Designing a helical minibinder against an ArsR/SmtB family regulator

The chemical problem at this site is a mixed surface: aromatic and aliphatic side chains that favor burial lie beside charged groups and amides that need water or a polar partner. The target is a metalloregulator ArsR/SmtB family transcription factor from Gammaproteobacteria, possibly just one domain of it.

Target sequence: MDQINFFKCLADETRFNIMMLVVINNEQCVCDLTEKLALSQPKISRHLALLRTSGMLQDRRQGQWVYYSLNPNLPAWCLEILSTLKNANIQSQNESIFAQINSYCE

Starting binder: MKLSKKEKVELAVELATTVYRNFYRNNGDREESEKLAYSLGYKLLAGLAKNEEEYKEYKELFESEIKKFLLKLQ

The predicted pose of the binder on its target:
Amino acid sequence: MDQINFFKCLADETRFNIMMLVVINNEQCVCDLTEKLALSQPKISRHLALLRTSGMLQDRRQGQWVYYSLNPNLPAWCLEILSTLKNANIQSQNESIFAQINSYCE
Amino acid sequence: MKLSKKEKVELAVELATTVYRNFYRNNGDREESEKLAYSLGYKLLAGLAKNEEEYKEYKELFESEIKKFLLKLQ
Repeated sequence: MDQINFFKCLADETRFNIMMLVVINNEQCVCDLTEKLALSQPKISRHLALLRTSGMLQDRRQGQWVYYSLNPNLPAWCLEILSTLKNANIQSQNESIFAQINSYCE
Repeated sequence: MKLSKKEKVELAVELATTVYRNFYRNNGDREESEKLAYSLGYKLLAGLAKNEEEYKEYKELFESEIKKFLLKLQ
């Protein structure tokens, strides 16, 4: 992951929101993302594919559901930036979509 | 991938404005949203600059553009 690609991934409203939800909740399934962001599943899936191929996210399958989490191969400088953004959200302690608890996709 | 000086500053501005809009929309705190936007823009430019003099040049250009963005939100 180079610096330019990392920041290009974050310089989009939809991808930024996806990344924040994944970082805050550790893992997100596609249905949770579509509900929380109020976007269509094809639009969310397209951005998730970009984030996966860029090396930001990894996926795992459990039954019928696909879950996305941070790619474990992300460099420490990437994780530091994402942690800064996460901590800013937690410090606000308000009812933002980024502070919502995980839901079970069923 | 090779970016020009202008393209590097533009990317930092795009990142900062994305950060600002999303945090402000979600928490309504203008001051904190500005701090985060500047912080991320500075981190990007610091990583792209070859030395402190180049970083100072990028920083000045970035700050000029972000101020324009923030004024439009008033």

The binder meets the site mainly with its first two helices, and each new design is made from the best so far, the working design. All structures, and all judgments of whether binding rises, falls or holds steady, are computed rather than measured.

Design 1. Leu15Met, Val19Phe and Asn22Ser, all in the binder's first helix, are together predicted to weaken binding. Originally Leu15 rests against target Phe7 and Leu10, Val19 and Asn22 touch target Phe16, and Asn22 hydrogen-bonds to target Asn17. The variant cannot be placed reliably, so crowding by the phenylalanine or loss of the amide is only a guess.

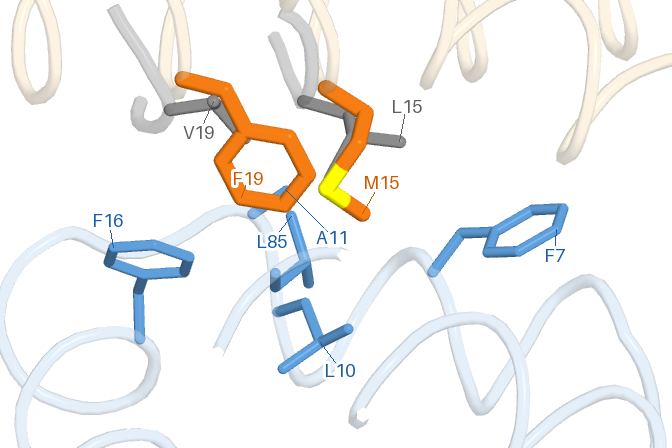
Binder mutations Leu15Met and Val19Phe near target Phe7, Leu10 and Phe16, with old side chains gray, new ones orange and target residues blue. Each close-up shows one of several predicted models, with close polar atoms joined by dashes; a bond that most other predictions lack is treated as absent in the text.

Design 2. With Glu14Leu, Leu36Gln and Leu48Val, the binder scores far below the working design. Glu14 only grazes target Ala11, while the second-helix leucines 36 and 48 cover target Ala88 and Ile4. No dependable binding mode emerges, though making one leucine polar and shortening the other could erode nonpolar contact.

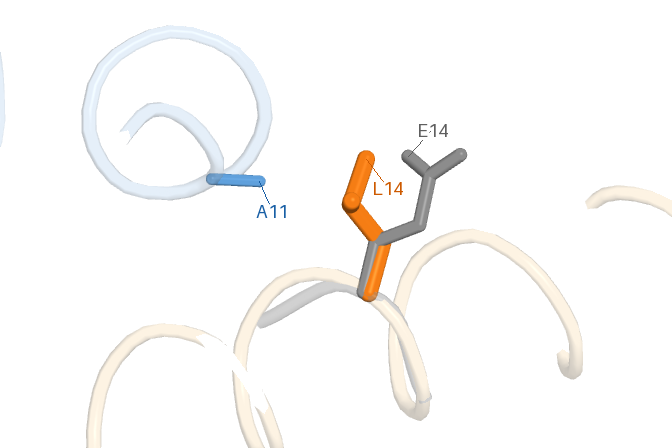
Binder Glu14Leu beside target Ala11, with the variant laid onto the earlier pose.

Design 3. Leu40Ile, in the second helix, is predicted to bind more tightly. Either side chain lies against target Leu85, but the first helix gains contacts: binder Leu11 with target Phe7, Leu15 with target Ala11, and a hydrogen bond from Asn26 to target Asn89. Branching nearer the backbone may subtly reseat the helices. This becomes the working design.

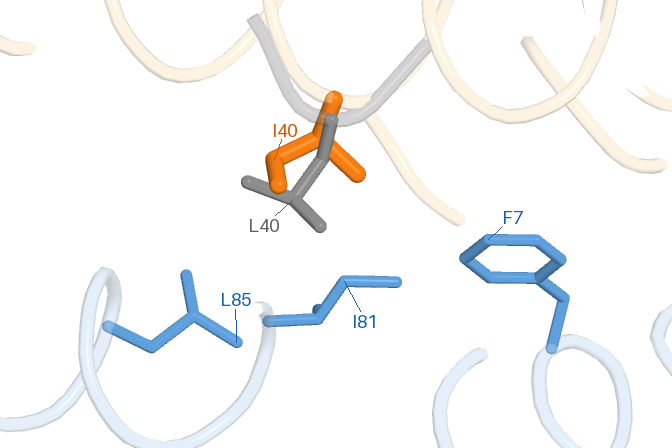
Binder Leu40Ile with target Phe7, Ile81 and Leu85.

Design 4. Combining Leu3Ala, Asn22Ala and Phe23Tyr is expected to give a much weaker binder. Ala3 still touches target Ile4. Tyr23 retains the phenylalanine's contacts with target Ala88 and Asn89, adds Phe16 and Leu85, and hydrogen-bonds to the Leu85 backbone. However, Ala22 cannot bond to target Asn17, and binder Asn26 loses its bond to target Asn89. These polar losses may outweigh the gains, but no mutation is isolated.

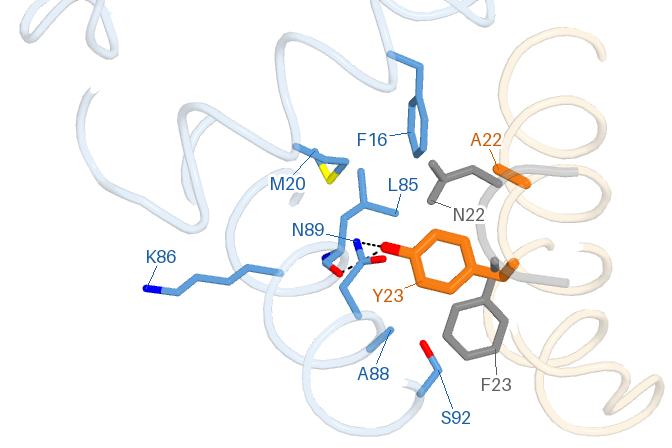
Binder Phe23Tyr and Asn22Ala near target Phe16, Leu85, Ala88 and Asn89.

Design 5. Glu14Ile, Leu15Met and Lys43Arg are predicted to be very harmful as a set. In the working design, Glu14 skims target Ala11, Leu15 fits against target Phe7, Leu10 and Ala11, and Lys43 of the second helix leans on target Ile81. The new complex is too uncertain to interpret. Met15 has now featured in two setbacks, though never alone.

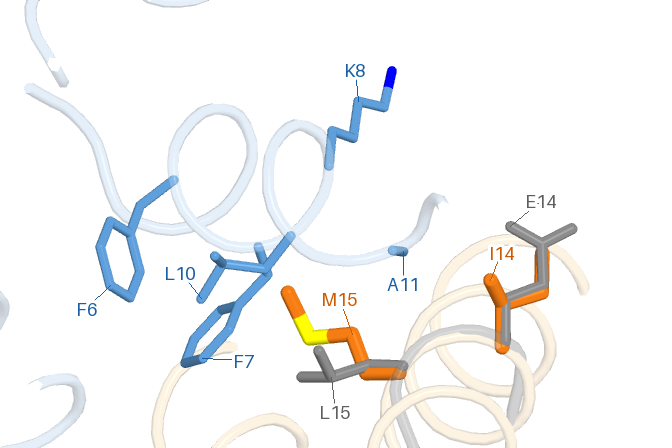
Binder Leu15Met and Glu14Ile near target Phe7, Leu10 and Ala11, with the variant laid onto the earlier pose.

Design 6. Asn22Gln alone scores far below the working design. The asparagine touches target Phe16 and hydrogen-bonds to Asn17; glutamine carries the same amide one carbon farther out. Its placement is unreliable, so contacts do not explain the drop, which applies to this particular sequence background.

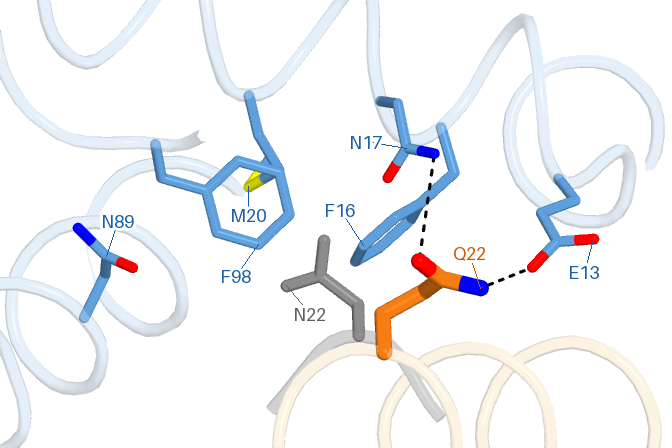
Binder Asn22Gln near target Glu13, Phe16 and Asn17.

Design 7. Gly47Ile, in the second helix, is predicted to bind more weakly. Glycine hardly reaches target Gln3, whereas isoleucine contacts both Gln3 and Phe7. The added contact does not account for the outcome; perhaps the bulk strains the fit around Phe7.

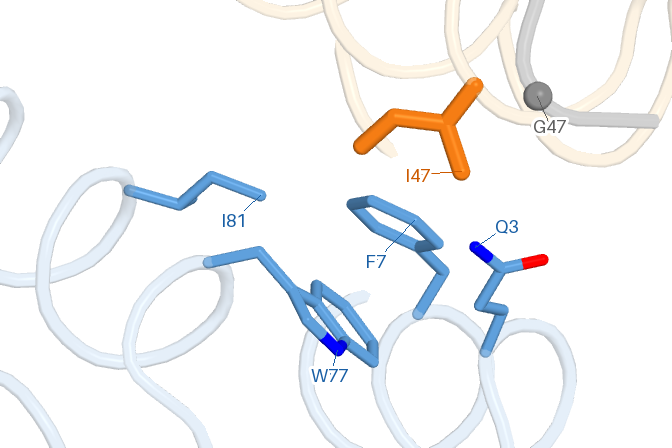
Binder Gly47Ile with target Gln3, Phe7, Trp77 and Ile81.

Design 8. A much weaker binder is expected from Leu3Tyr, Glu14Leu and Leu44Gln. Leu3, in the binder's opening loop, had met target Ile4, Glu14 had brushed target Ala11, and Leu44 in the second helix had covered target Phe7. No trustworthy complex shows what replaces these contacts. All three designs that make Glu14 hydrophobic fare badly, but each carries other mutations.

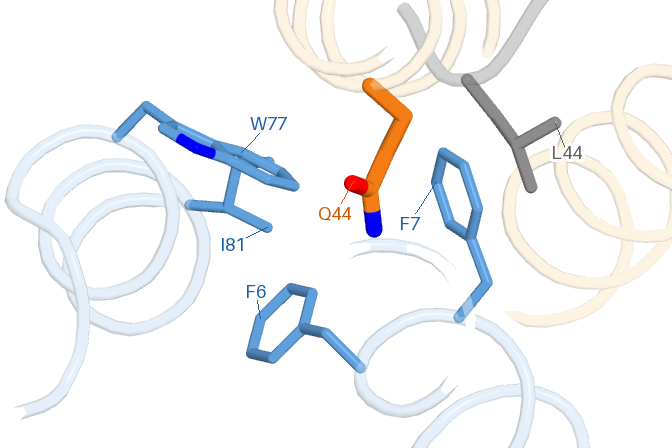
Binder Leu44Gln near target Phe6, Phe7, Trp77 and Ile81.

Design 9. Leu15Val is predicted to be helpful. The smaller side chain keeps leucine's contacts with target Phe7, Leu10 and Ala11. Binder Leu11 now reaches target Ile4, binder Ala12 reaches Phe7, and Phe23 takes over from Asn27 against target Ser92. Valine probably lets the first helix settle closer while keeping the patch nonpolar, and it joins Ile40 in the working design.

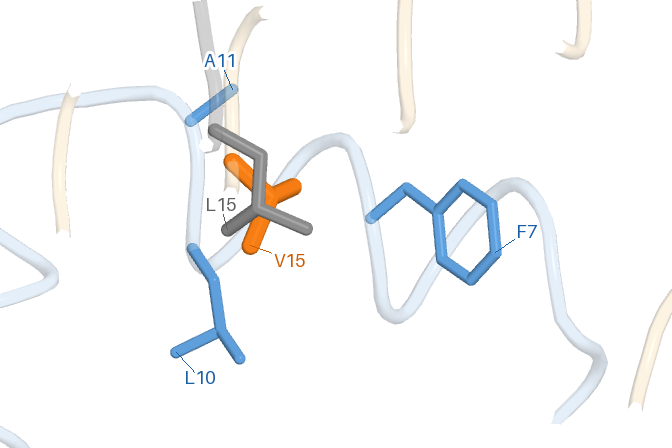
Binder Leu15Val against target Phe7, Leu10 and Ala11.

Design 10. Asn26Gln, late in the first helix, is predicted to leave binding about the same. Asparagine now makes only glancing contact with target Asn89, while the longer glutamine reaches Phe98. Binder Thr18 also gains a hydrogen bond to the target Ala11 backbone. These additions bring no clear benefit, so the mutation is not kept.

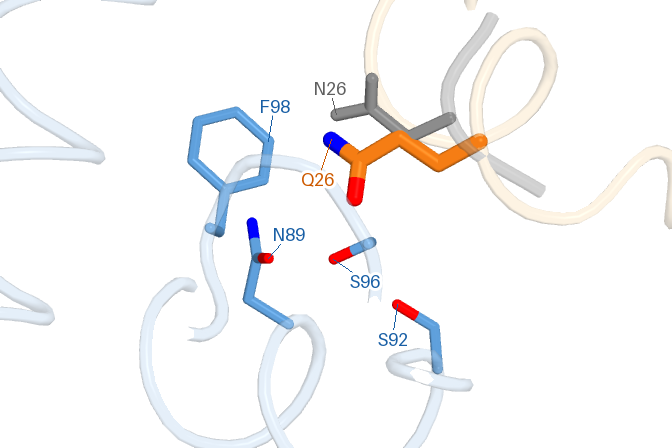
Binder Asn26Gln near target Asn89, Ser92, Ser96 and Phe98.

Design 11. Asn22Gln, Asn27His and Asp29Asn together score above the working design. Gln22 preserves the Phe16 contact and Asn17 hydrogen bond on the target and extends to Glu13. Where Asn27 scarcely met target Ser92, histidine rests against it and hydrogen-bonds to Asn89. Loop residue 29 has no lasting target contact in either form. Binder Thr18 bonds to the target Ala11 backbone, and Phe23 trades target Ser92 for Phe16 and Met20. Since Gln22 was unfavorable in design 6, its effect seems to depend on its surroundings, perhaps Val15 or His27. All three mutations are carried forward.

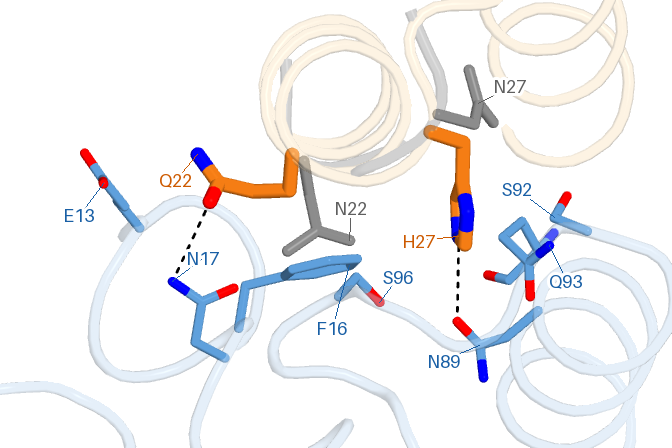
Binder Asn22Gln and Asn27His with target Glu13, Phe16, Asn17, Asn89 and Ser92.

Design 12. Asn26Pro, His27Phe and Glu60Lys are predicted to weaken binding. Position 26 lets go of target Ser96 and Phe98, position 27 loses Asn89 and Ser92, and binder Arg25 loses its salt bridge to target Glu13. Residue 60, in the third helix, stays off the interface. Proline may distort the end of the first helix, and phenylalanine lacks histidine's hydrogen-bonding nitrogens.

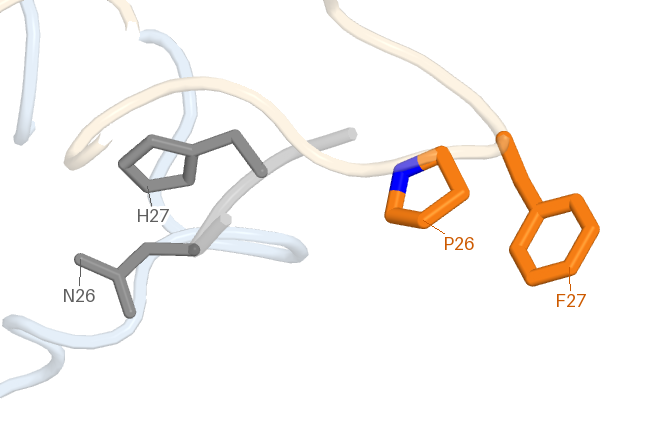
Binder His27Phe and Asn26Pro, with the earlier binder laid onto the new pose.

Design 13. Ala12Pro, His27Asn and Leu36Gln score far below the working design. Beforehand, Ala12 touches target Phe7, His27 engages target Asn89 and Ser92, and Leu36 covers target Leu85 and Ala88. The variant finds no convincing position. A proline within the first helix and an amide facing nonpolar residues are both plausible liabilities.

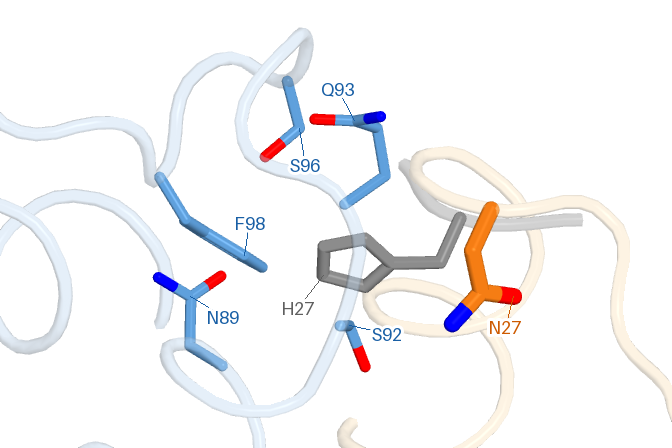
Binder His27Asn near target Asn89, Ser92 and Ser96, with the variant laid onto the earlier pose.

Design 14. Val15Thr is predicted to bind much more weakly. Threonine hydrogen-bonds to the backbone of target Phe7 but gives up valine's nonpolar contacts with Phe7, Leu10 and Ala11. Binder Ala12 also loses Phe7, and Phe23 loses target Phe16 and Met20. Because the two side chains are nearly the same shape, polarity is the likely cause: one hydrogen bond apparently cannot repay putting a hydroxyl in this greasy patch.

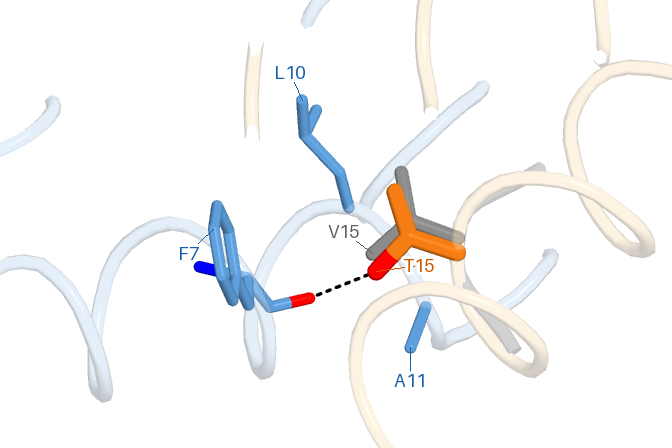
Binder Val15Thr against target Phe7, Leu10 and Ala11.

Design 15. Leu3Thr, Val19Leu and His27Ser are expected to make a far weaker binder. They replace the residues facing target Ile4, target Phe16 and Leu85, and target Asn89 and Ser92, respectively. Serine may be too short to stand in for histidine, but the modelled arrangement is too doubtful to tell.

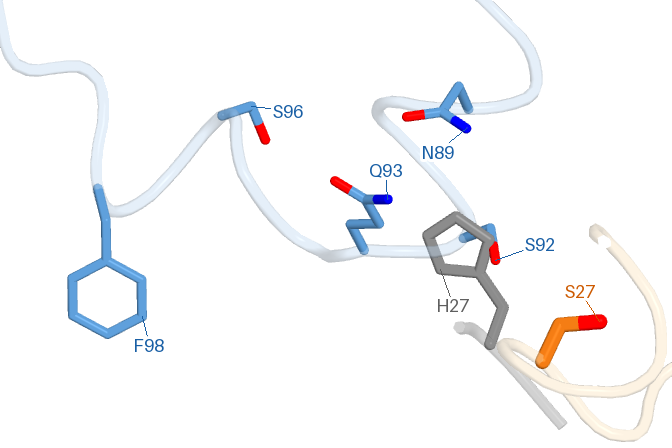
Binder His27Ser near target Asn89, Ser92 and Ser96.

Design 16. The combination Leu3Met, Ala12Trp and Val19Met is predicted to be very harmful. Leu3 had touched target Ile4, the small Ala12 had sat against target Phe7, and Val19 had met target Phe16 and Leu85. The new contacts cannot be established, although tryptophan and methionine might crowd these spaces. Phe, Leu and Met at position 19 have all accompanied poorer predictions, always alongside other changes.

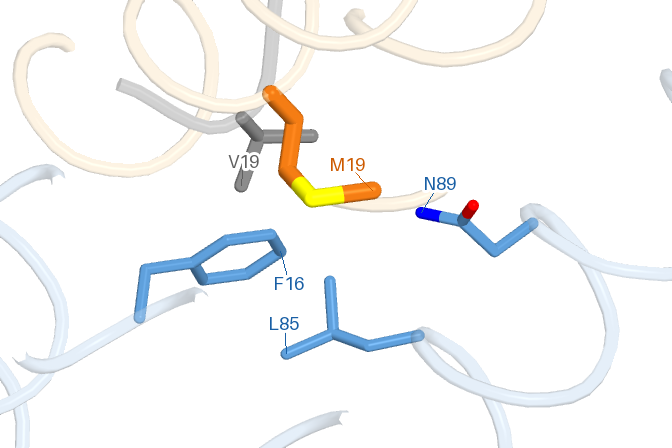
Binder Val19Met near target Phe16, Leu85 and Asn89.

Design 17. With Met1Asp, Asn26Gln and Leu44Thr, the binder is predicted to bind more tightly. Asp1 brushes target Ile4, where methionine had no stable contact. Asn26 had touched target Ser96 and Phe98; Gln26 lies against Ile97 and Phe98 and hydrogen-bonds to the Ile97 backbone. Thr44 keeps target Phe7 but gives up Phe6. Binder His27 adds contact with target Asn89 and Ser96, while Leu11, Ala12 and Phe23 each lose a contact. A better hold on the target's C-terminal segment may explain the gain, but Gln26 alone was neutral earlier and cannot take sole credit. All three are kept.

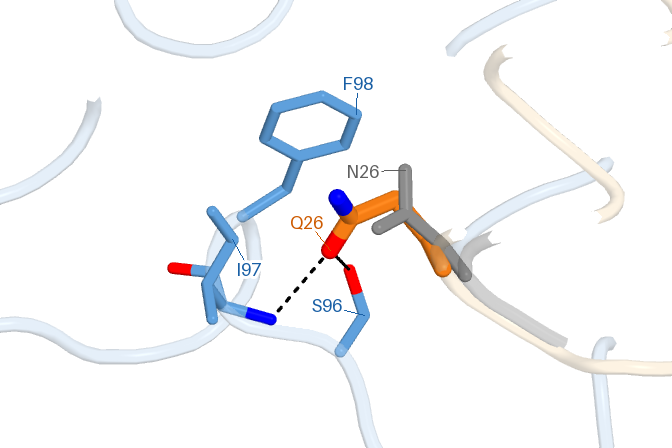
Binder Asn26Gln with target Ser96, Ile97 and Phe98.

Design 17 is the best overall and scores far above the start, with a confidently modelled interface. It carries Met1Asp, Leu15Val, Asn22Gln, Asn26Gln, Asn27His, Asp29Asn, Leu40Ile and Leu44Thr.

Final binder: DKLSKKEKVELAVEVATTVYRQFYRQHGNREESEKLAYSIGYKTLAGLAKNEEEYKEYKELFESEIKKFLLKLQ

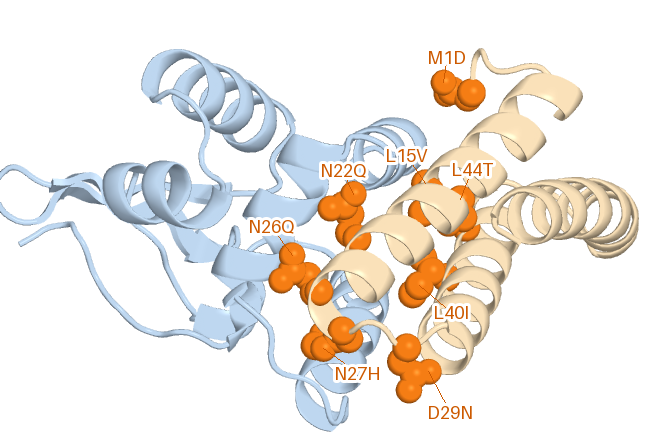
The final complex, with the target pale blue, the binder pale orange and side chains that differ from the start as orange spheres.

For this target, the predictions favor a compact nonpolar core with well-placed polar groups beside it. Single mutations support valine at binder position 15, against target Phe7, Leu10 and Ala11, and isoleucine at 40, against target Leu85. Binder Leu3, Leu11, Val19, Phe23, Leu36 and Leu48 supply further nonpolar cover over target Ile4, Phe7, Phe16, Leu85 and Ala88, while Thr44 is tolerated beside Phe7.

Along the first helix, the favored pattern is Thr18 bonding to the target Ala11 backbone, Gln22 to target Glu13 and Asn17, and Arg25 pairing with Glu13. Gln26 reaches the target Ile97 backbone, and His27 bonds to target Asn89, Ser92 and Asn94. The glutamines and histidine are supported only in combination.

The predictions argue against a hydroxyl at binder position 15 and a bulky residue at 47. Less certainly, since these came in groups, they disfavor larger residues at 12 and 19, prolines in the first helix, a hydrophobic residue at 14, glutamine at 36 and replacing His27.